The binder covers a mostly helical patch of 3-hydroxybutyryl-CoA dehydrogenase, where nonpolar side chains lie between polar and charged ones.

Target sequence: MHSKLPRLLGVLGAGQMGAGIAQLAAMKGLDVILCDMHSAAVERSIAATNRSLSKMVSKQQLTQEQADSAFSRIRRVTDMQVLGQADFVVEAINECETSKKAAFLLLDRIMKPEAMLASNTSSISITRLAAVTRQPHRVIGMHYMNPVVTMKLVELIRGIATSEETFNTAQELAQFLGKETCISQDRPGFIVNRVLMPMINEAFYTLMEGVGSAEDIDRGMKLGTNQPMGPLQLADFIGLDTCLSIMRVLHSGTGDSKYRPCPLLVQYVDAGWLGNKVYKGVFDYPKPAC

Starting design, a 90-residue minibinder: MKIITKEQVVEAFELVKELAKDQGDEEAADVLEDLLDELLDDDDDDYYDEDSDENFKEARQYLVAFGKLYAKNASPEKQALFRRFLEILR

In silico complex, binder last:
Amino acid sequence: MHSKLPRLLGVLGAGQMGAGIAQLAAMKGLDVILCDMHSAAVERSIAATNRSLSKMVSKQQLTQEQADSAFSRIRRVTDMQVLGQADFVVEAINECETSKKAAFLLLDRIMKPEAMLASNTSSISITRLAAVTRQPHRVIGMHYMNPVVTMKLVELIRGIATSEETFNTAQELAQFLGKETCISQDRPGFIVNRVLMPMINEAFYTLMEGVGSAEDIDRGMKLGTNQPMGPLQLADFIGLDTCLSIMRVLHSGTGDSKYRPCPLLVQYVDAGWLGNKVYKGVFDYPKPAC
Amino acid sequence: MKIITKEQVVEAFELVKELAKDQGDEEAADVLEDLLDELLDDDDDDYYDEDSDENFKEARQYLVAFGKLYAKNASPEKQALFRRFLEILR
Repeated sequence: MHSKLPRLLGVLGAGQMGAGIAQLAAMKGLDVILCDMHSAAVERSIAATNRSLSKMVSKQQLTQEQADSAFSRIRRVTDMQVLGQADFVVEAINECETSKKAAFLLLDRIMKPEAMLASNTSSISITRLAAVTRQPHRVIGMHYMNPVVTMKLVELIRGIATSEETFNTAQELAQFLGKETCISQDRPGFIVNRVLMPMINEAFYTLMEGVGSAEDIDRGMKLGTNQPMGPLQLADFIGLDTCLSIMRVLHSGTGDSKYRPCPLLVQYVDAGWLGNKVYKGVFDYPKPAC
Repeated sequence: MKIITKEQVVEAFELVKELAKDQGDEEAADVLEDLLDELLDDDDDDYYDEDSDENFKEARQYLVAFGKLYAKNASPEKQALFRRFLEILR
């Protein structure tokens, strides 16, 4: 058994998740290429990483020297050809299957034959993404949780062709990044969303049907199960639009009406009541003074 | 403000699909076809505004990335045509 830790990690997509994955890897000492073909996304990621590292320094979680070193390990590019140098690439672009297939095919043509590909997808079949590559055994899902730097879990999703070597490398990478893993088969919602989102959806049905107030539903679940946050507040924290999107993936992916999104959830999203991020969801949230 | 017609977009996709096919990469041609089909299905307009059409921006960047990959080995005539499409699509 040999360590197969990548020497150079690539991240495709400089949005919130991709920038977080790149920052985490750099903080742990890996050299990183962060690529987004939109230059504005790359520039936003620079600012976001600087803010995040500065905040960690002010909280004494990092020294300034550690923050500077982490920042310097991230090479930011807009040309996907540069990812050809990476030993392992995590794809974290927008959750669109056609786009992810295009990205995977391009990466397969650009990268070294021995390099490995992962997707941060929360909903798209790893088996289908692997099928557009010439080496599907080198493709795996690595589903990070938001916020990437602080959340302890990475879900590892094996497609039907994913090799033991690819799985072992991804597991070692996740562990090196300080993450615990759980192993999922390539099915809708993987583990966490497959269990959590139906619970949230049922909380919306409980609210819609008048079984209890939003406050009582959340208090009941928080205290009755010893969970840190009730399901409706958790939904507001995740974003009601995100919850709805995931329920739709489960509904269409399984073909089972038990995953039909609650009409009240749909109504909240239609109204633009998306949760904490817009200061209104199931609950109201105070806007920062500004 | 740059306005790009559907015909210009289709022509650029067909060129890059042809380049991929000429180099034996049928899978890339299929993916390019899927990208084009999705773009055309979601849009009733005859034109694209590069600043406001997110679906077009997404498809454009993949078209450019695929084109750069295959143009390297294309004939000088097709390389020149691709460069012309790059200028139109910028």

One target helix presents T98, S99, A102, A103, L105, L106 and R109, with M37 and H38 on a neighboring loop. The binder lays its second and third helices across this surface. All structures and effects on binding here are computed by a model, not measured. Each mutant is built from, and compared with, the best design so far, called the working design.

## Mutant 1: A28Y

A28Y scores far below the working design. Alanine 28, on the binder's second helix, rests against target L105. With tyrosine there, the model finds no reliable placement for the binder, which suggests too little room for a ring.

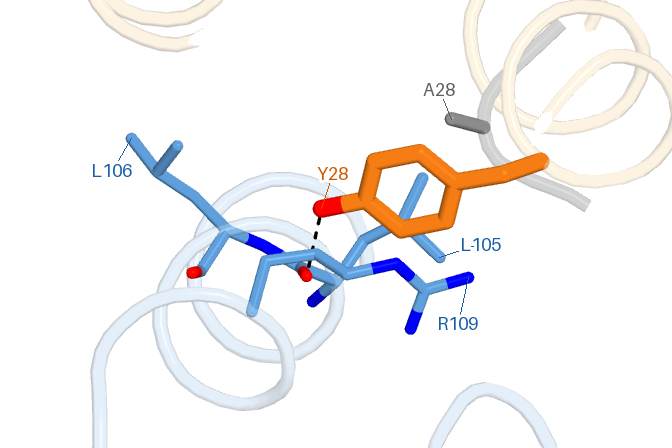
A28Y near target L105, L106 and R109, with the old side chain gray, the new one orange and target residues blue. The close-ups each come from a single predicted structure, whose polar contacts are dashed; some don't hold up in repeat predictions, and the text doesn't count them.

## Mutant 2: A28L

A28L also falls far below the working design. Leucine would seem a natural partner for target L105, yet the binder's placement is again uncertain. Since aromatic and aliphatic replacements fare alike, size is the likely problem.

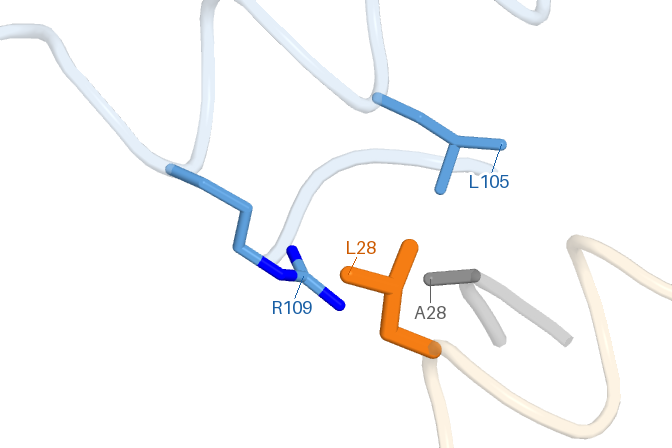
A28L near target L105 and R109.

## Mutant 3: K57D

K57D scores level with the working design and is not kept. On the third helix, lysine and aspartate both merely graze target H38, so charge here appears to matter little. Elsewhere, binder Q61 gains a hydrogen bond to the target's M37 backbone, while binder E38 loses one to T98.

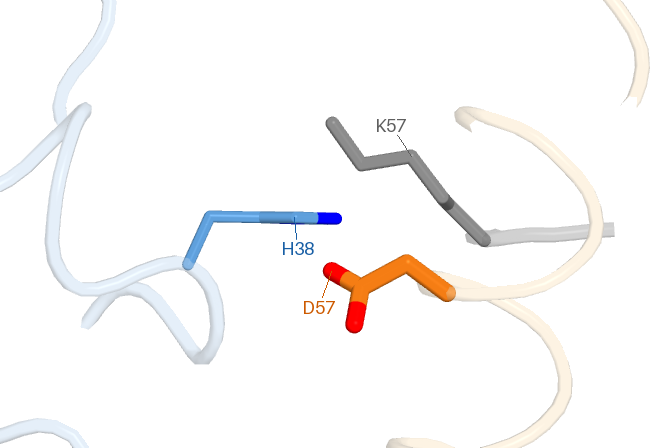
K57D beside target H38.

## Mutant 4: A65S+L69I

A65S+L69I comes in below the working design. Serine, like alanine, touches target L106, but brings a hydroxyl to a nonpolar contact. Farther along the third helix, isoleucine 69 meets target I110 where leucine met R109. Either change could be responsible.

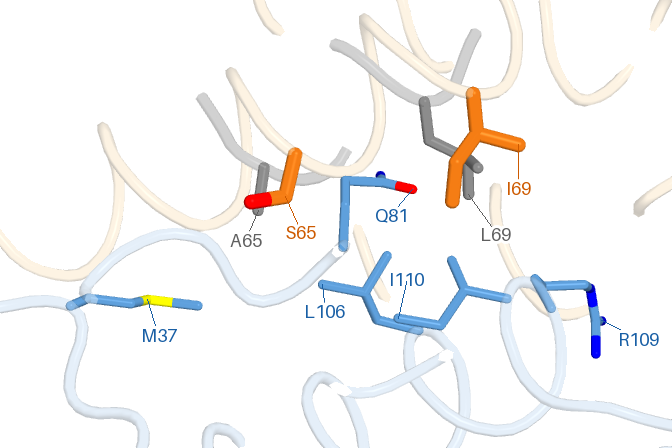
A65S and L69I with target M37, Q81, L106, R109 and I110.

## Mutant 5: E58L+Y70R

E58L+Y70R roughly ties with the working design, which stays. Position 58 trades a hydrogen bond to target S99 for packing against I93, N94 and S99. Tyrosine 70 only brushes target L105 and R109, and arginine puts a like charge near R109. The effects may cancel, or both may be small.

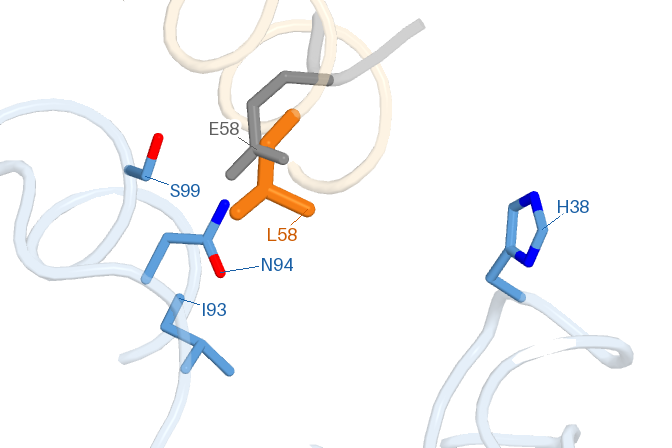
E58L among target H38, I93, N94 and S99.

## Mutant 6: E27F+Q61M

This pair scores below the working design. Glutamate 27, on the second helix, lies against target L105, whereas phenylalanine only skims L105, R109, A131 and V132. Binder V31 also loses L105. Methionine 61 keeps glutamine's contacts with target M37 and H38. Looser packing around L105 is a plausible cause, though neither mutation is isolated.

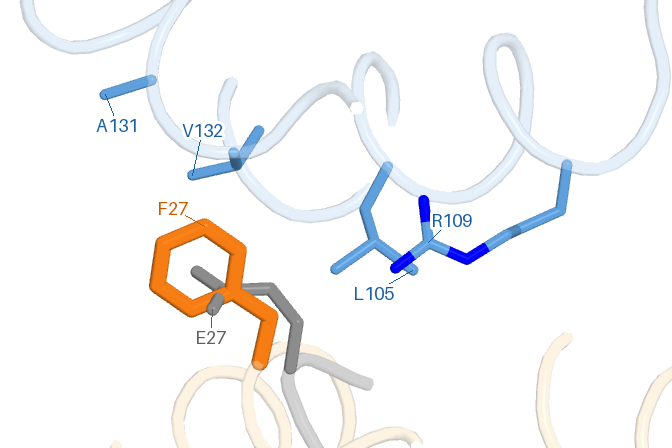
E27F near target L105, R109, A131 and V132.

## Mutant 7: A28L+L35F

A28L+L35F lands far below the working design. The original residues contact target L105 (from position 28) and T98 and A102 (from 35), but the mutant has no dependable placement. A28L does this alone, so we learn little about phenylalanine at 35.

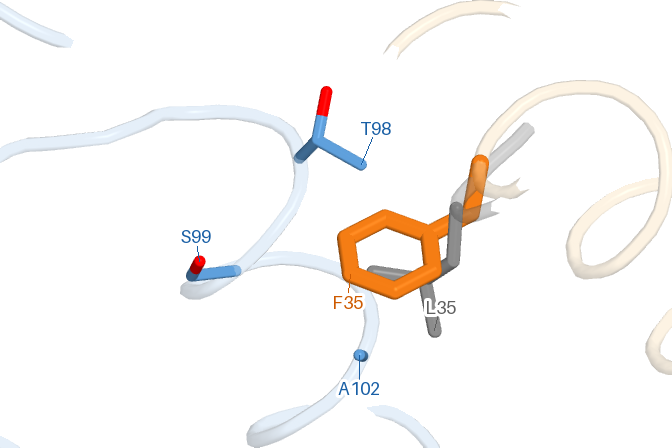
L35F with target T98, S99 and A102, the mutant laid onto the earlier design's pose.

## Mutant 8: K57Q+Y62L

K57Q+Y62L scores far above the working design and replaces it. Tyrosine 62, on the third helix, contacts target M37, A102, A103 and L106 and hydrogen-bonds to the S99 backbone. Leucine gives up that bond and L106, fitting against M37, S99, A102 and A103. Binder E58 now packs against and hydrogen-bonds to target N94, while glutamine 57 loses lysine's faint touch on H38. A smaller side chain at 62 may let the helix seat better, but the credit belongs to the pair.

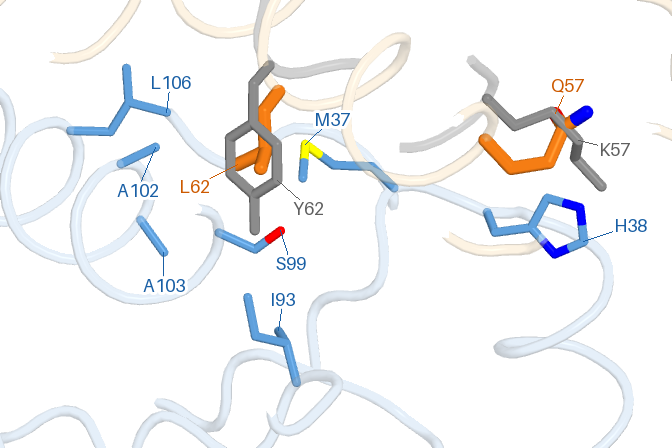
K57Q and Y62L with target M37, H38, I93, S99, A102, A103 and L106.

## Mutant 9: Y70M

Y70M drops below the new working design. Tyrosine grazes target L105 and R109, and methionine only R109. Other contacts rearrange: binder V31 and F66 lose target A102, while V31 gains V132 and binder L32 gains L105. Tyrosine may therefore help position the helices despite its slight direct contact.

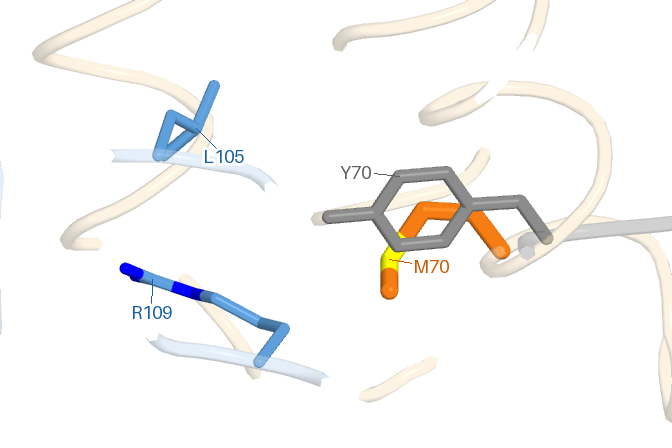
Y70M near target L105 and R109.

## Mutant 10: L69Y

L69Y scores above the working design and is carried forward. Leucine contacts only target R109. Tyrosine spans L106, R109 and I110 and hydrogen-bonds to the R109 backbone, so a broad ring with a polar tip seems to suit this edge. Binder E27 also gains a salt bridge to R109 and binder A65 reaches target M80, although L62 loses target A102.

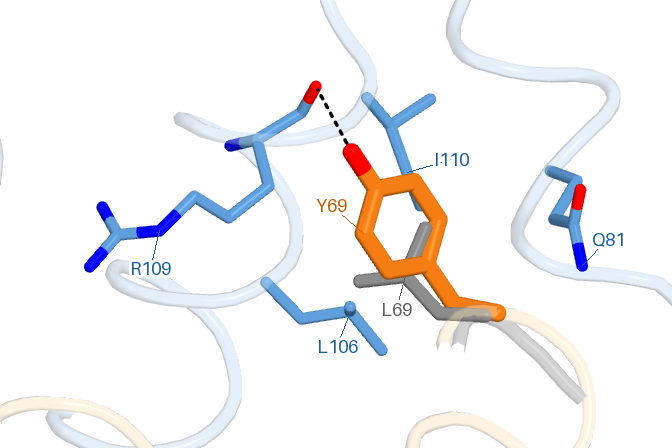
L69Y with target Q81, L106, R109 and I110.

## Mutant 11: E27K+L35I+Y70R

The triple mutant scores far below the working design. Lysine 27 abandons the salt bridge with target R109, hydrogen-bonding to the backbone of A131 and T133 and lying against V132 and T133. Isoleucine 35 meets target A102 instead of T98, and arginine 70 again sits near R109. The whole binder shifts, and its V31 and F66 lose A102. Charge repulsion and altered packing could both contribute.

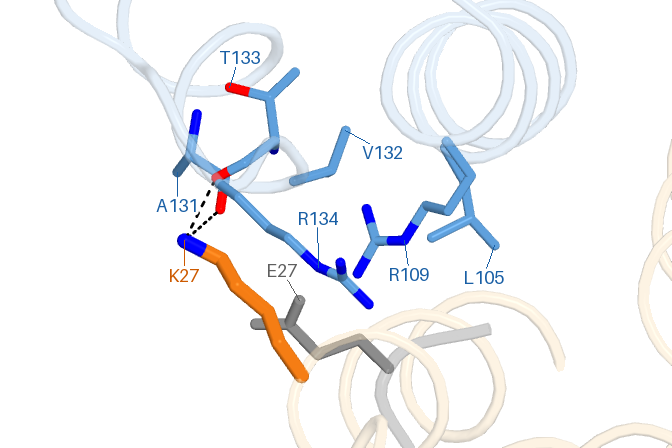
E27K with target L105, R109, A131, V132, T133 and R134.

## Mutant 12: E26P

E26P makes no real difference to the score and is not adopted. Neither residue, at the start of the second helix, holds a lasting contact with the target. The salt bridge from binder E27 to target R109 disappears, which suggests it is dispensable.

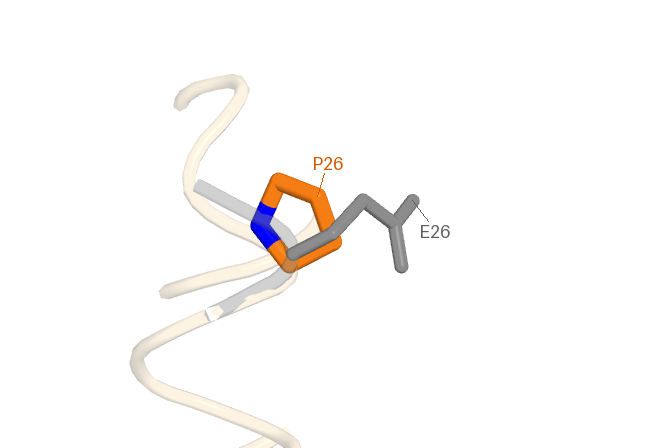
E26P, with no target residue close enough to be drawn.

## Mutant 13: E38K+E54P+E58D

This mutant scores on a par with the working design, which is retained. Lysine 38 loses glutamate's hydrogen bond to target T98 but rests on C96 and T98. Proline 54 drops a marginal contact with target N94. Aspartate 58 keeps the hydrogen bond to N94 without glutamate's packing on I93 and N94. This polar rim appears tolerant.

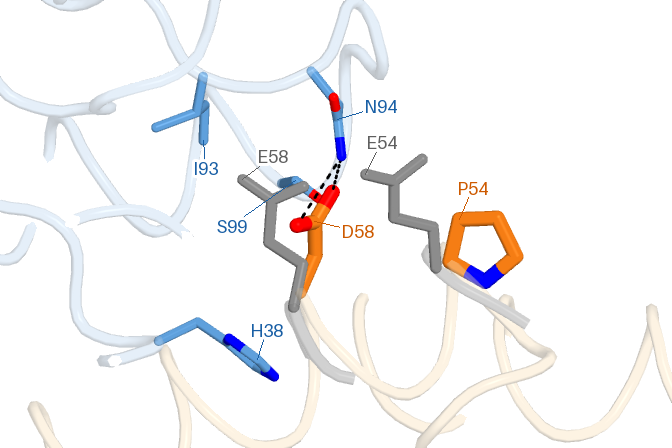
E54P and E58D near target H38, I93, N94 and S99.

## Mutant 14: E27K+D34A+Q61G

E27K+D34A+Q61G rises above the working design and takes its place. Lysine 27 exchanges the salt bridge to target R109 for packing on L105 and a hydrogen bond to the A131 backbone. Alanine 34, like aspartate, scarcely reaches target T98. Glycine 61 gives up glutamine's packing on target M37 and H38, perhaps letting the third helix approach, since binder E58 gains packing and a hydrogen bond at target S99. No mutation is isolated, and E27K also appears in mutant 11, so its value may depend on its companions.

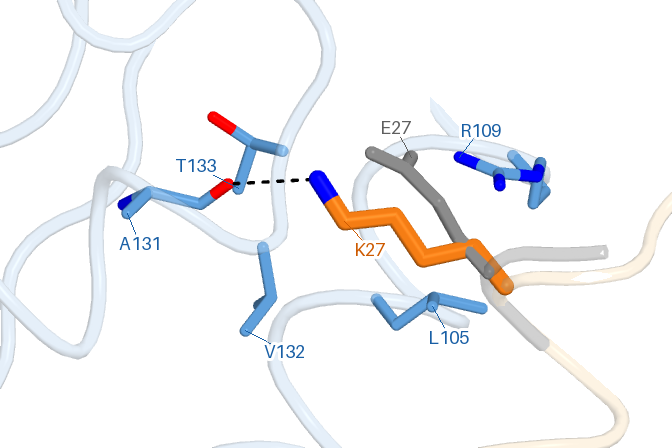
E27K with target L105, R109, A131, V132 and T133.

## Mutant 15: L35Y+R60T

L35Y+R60T scores below the working design. Tyrosine 35 keeps leucine's contacts with target T98 and A102 and adds S99, while position 60 has no persistent target contact either way. However, binder E38 loses its hydrogen bond to T98, and E58 its packing on S99. The ring may crowd its neighbors, though R60T could also contribute.

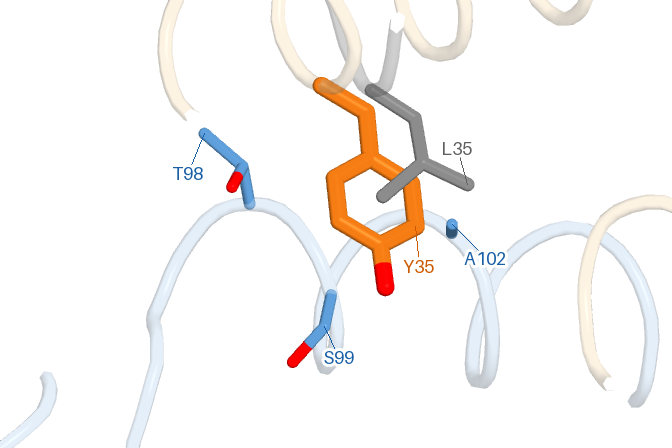
L35Y against target T98, S99 and A102.

## Mutant 16: F66W

F66W ends up far below the working design. Phenylalanine, on the third helix, covers target A102, L105 and L106. Tryptophan keeps both leucines, reaches R109 and hydrogen-bonds to the A102 backbone, but binder E58 loses its hydrogen bonds to target N94 and S99. The larger ring probably wedges the helix away from those partners.

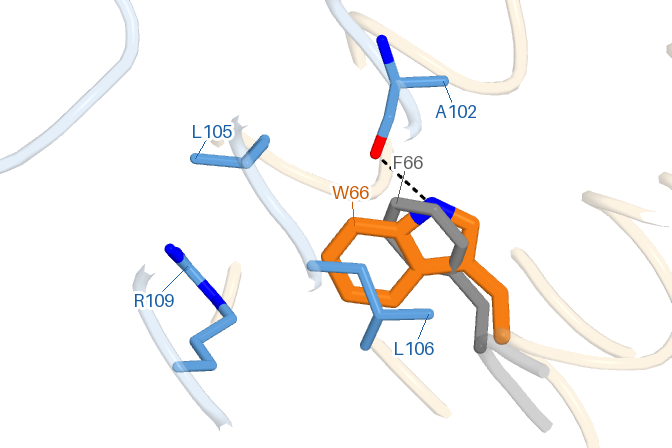
F66W with target A102, L105, L106 and R109.

## What this target wants

The best design overall is mutant 14, which carries E27K+D34A+K57Q+Q61G+Y62L+L69Y. It scores far above the starting design, with a confidently predicted interface.

Final sequence: MKIITKEQVVEAFELVKELAKDQGDEKAADVLEALLDELLDDDDDDYYDEDSDENFQEARGLLVAFGKYYAKNASPEKQALFRRFLEILR

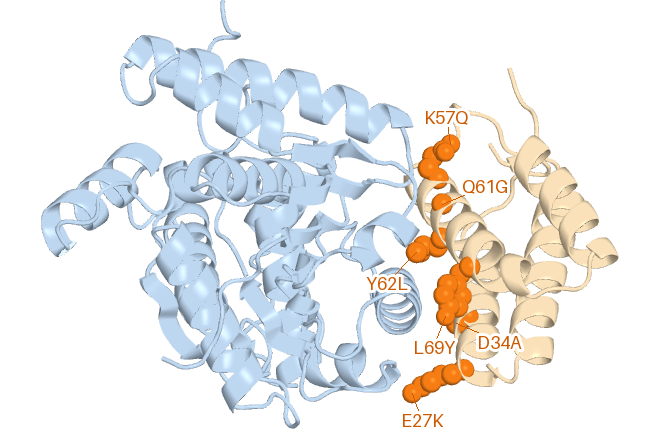
The final complex, target pale blue and binder pale orange, with side chains that differ from the start as orange spheres.

The predictions favor a closely fitted nonpolar center. Binder V31, L35, L62 and F66 cover the target's helix from T98 to L106, with medium aliphatic side chains at the first three positions and phenylalanine at the last. Alanine suits position 28, and binder A65 supplies a small contact with target M80.

At the edges, they favor side chains that both pack and hydrogen-bond: binder Y69 against target L106, R109 and I110, E58 against I93, N94 and S99, and K27 against L105 and A131. Binder D25 keeps a salt bridge to R109 and E38 bonds to T98, though positions 38 and 58 seem to tolerate alternatives.

The predictions argue against bulky residues at binder position 28, tryptophan at 66 and methionine at 70, and less certainly against tyrosine at 35. Extra bulk is favored at the edge, at 69, while the center appears to have little room to spare.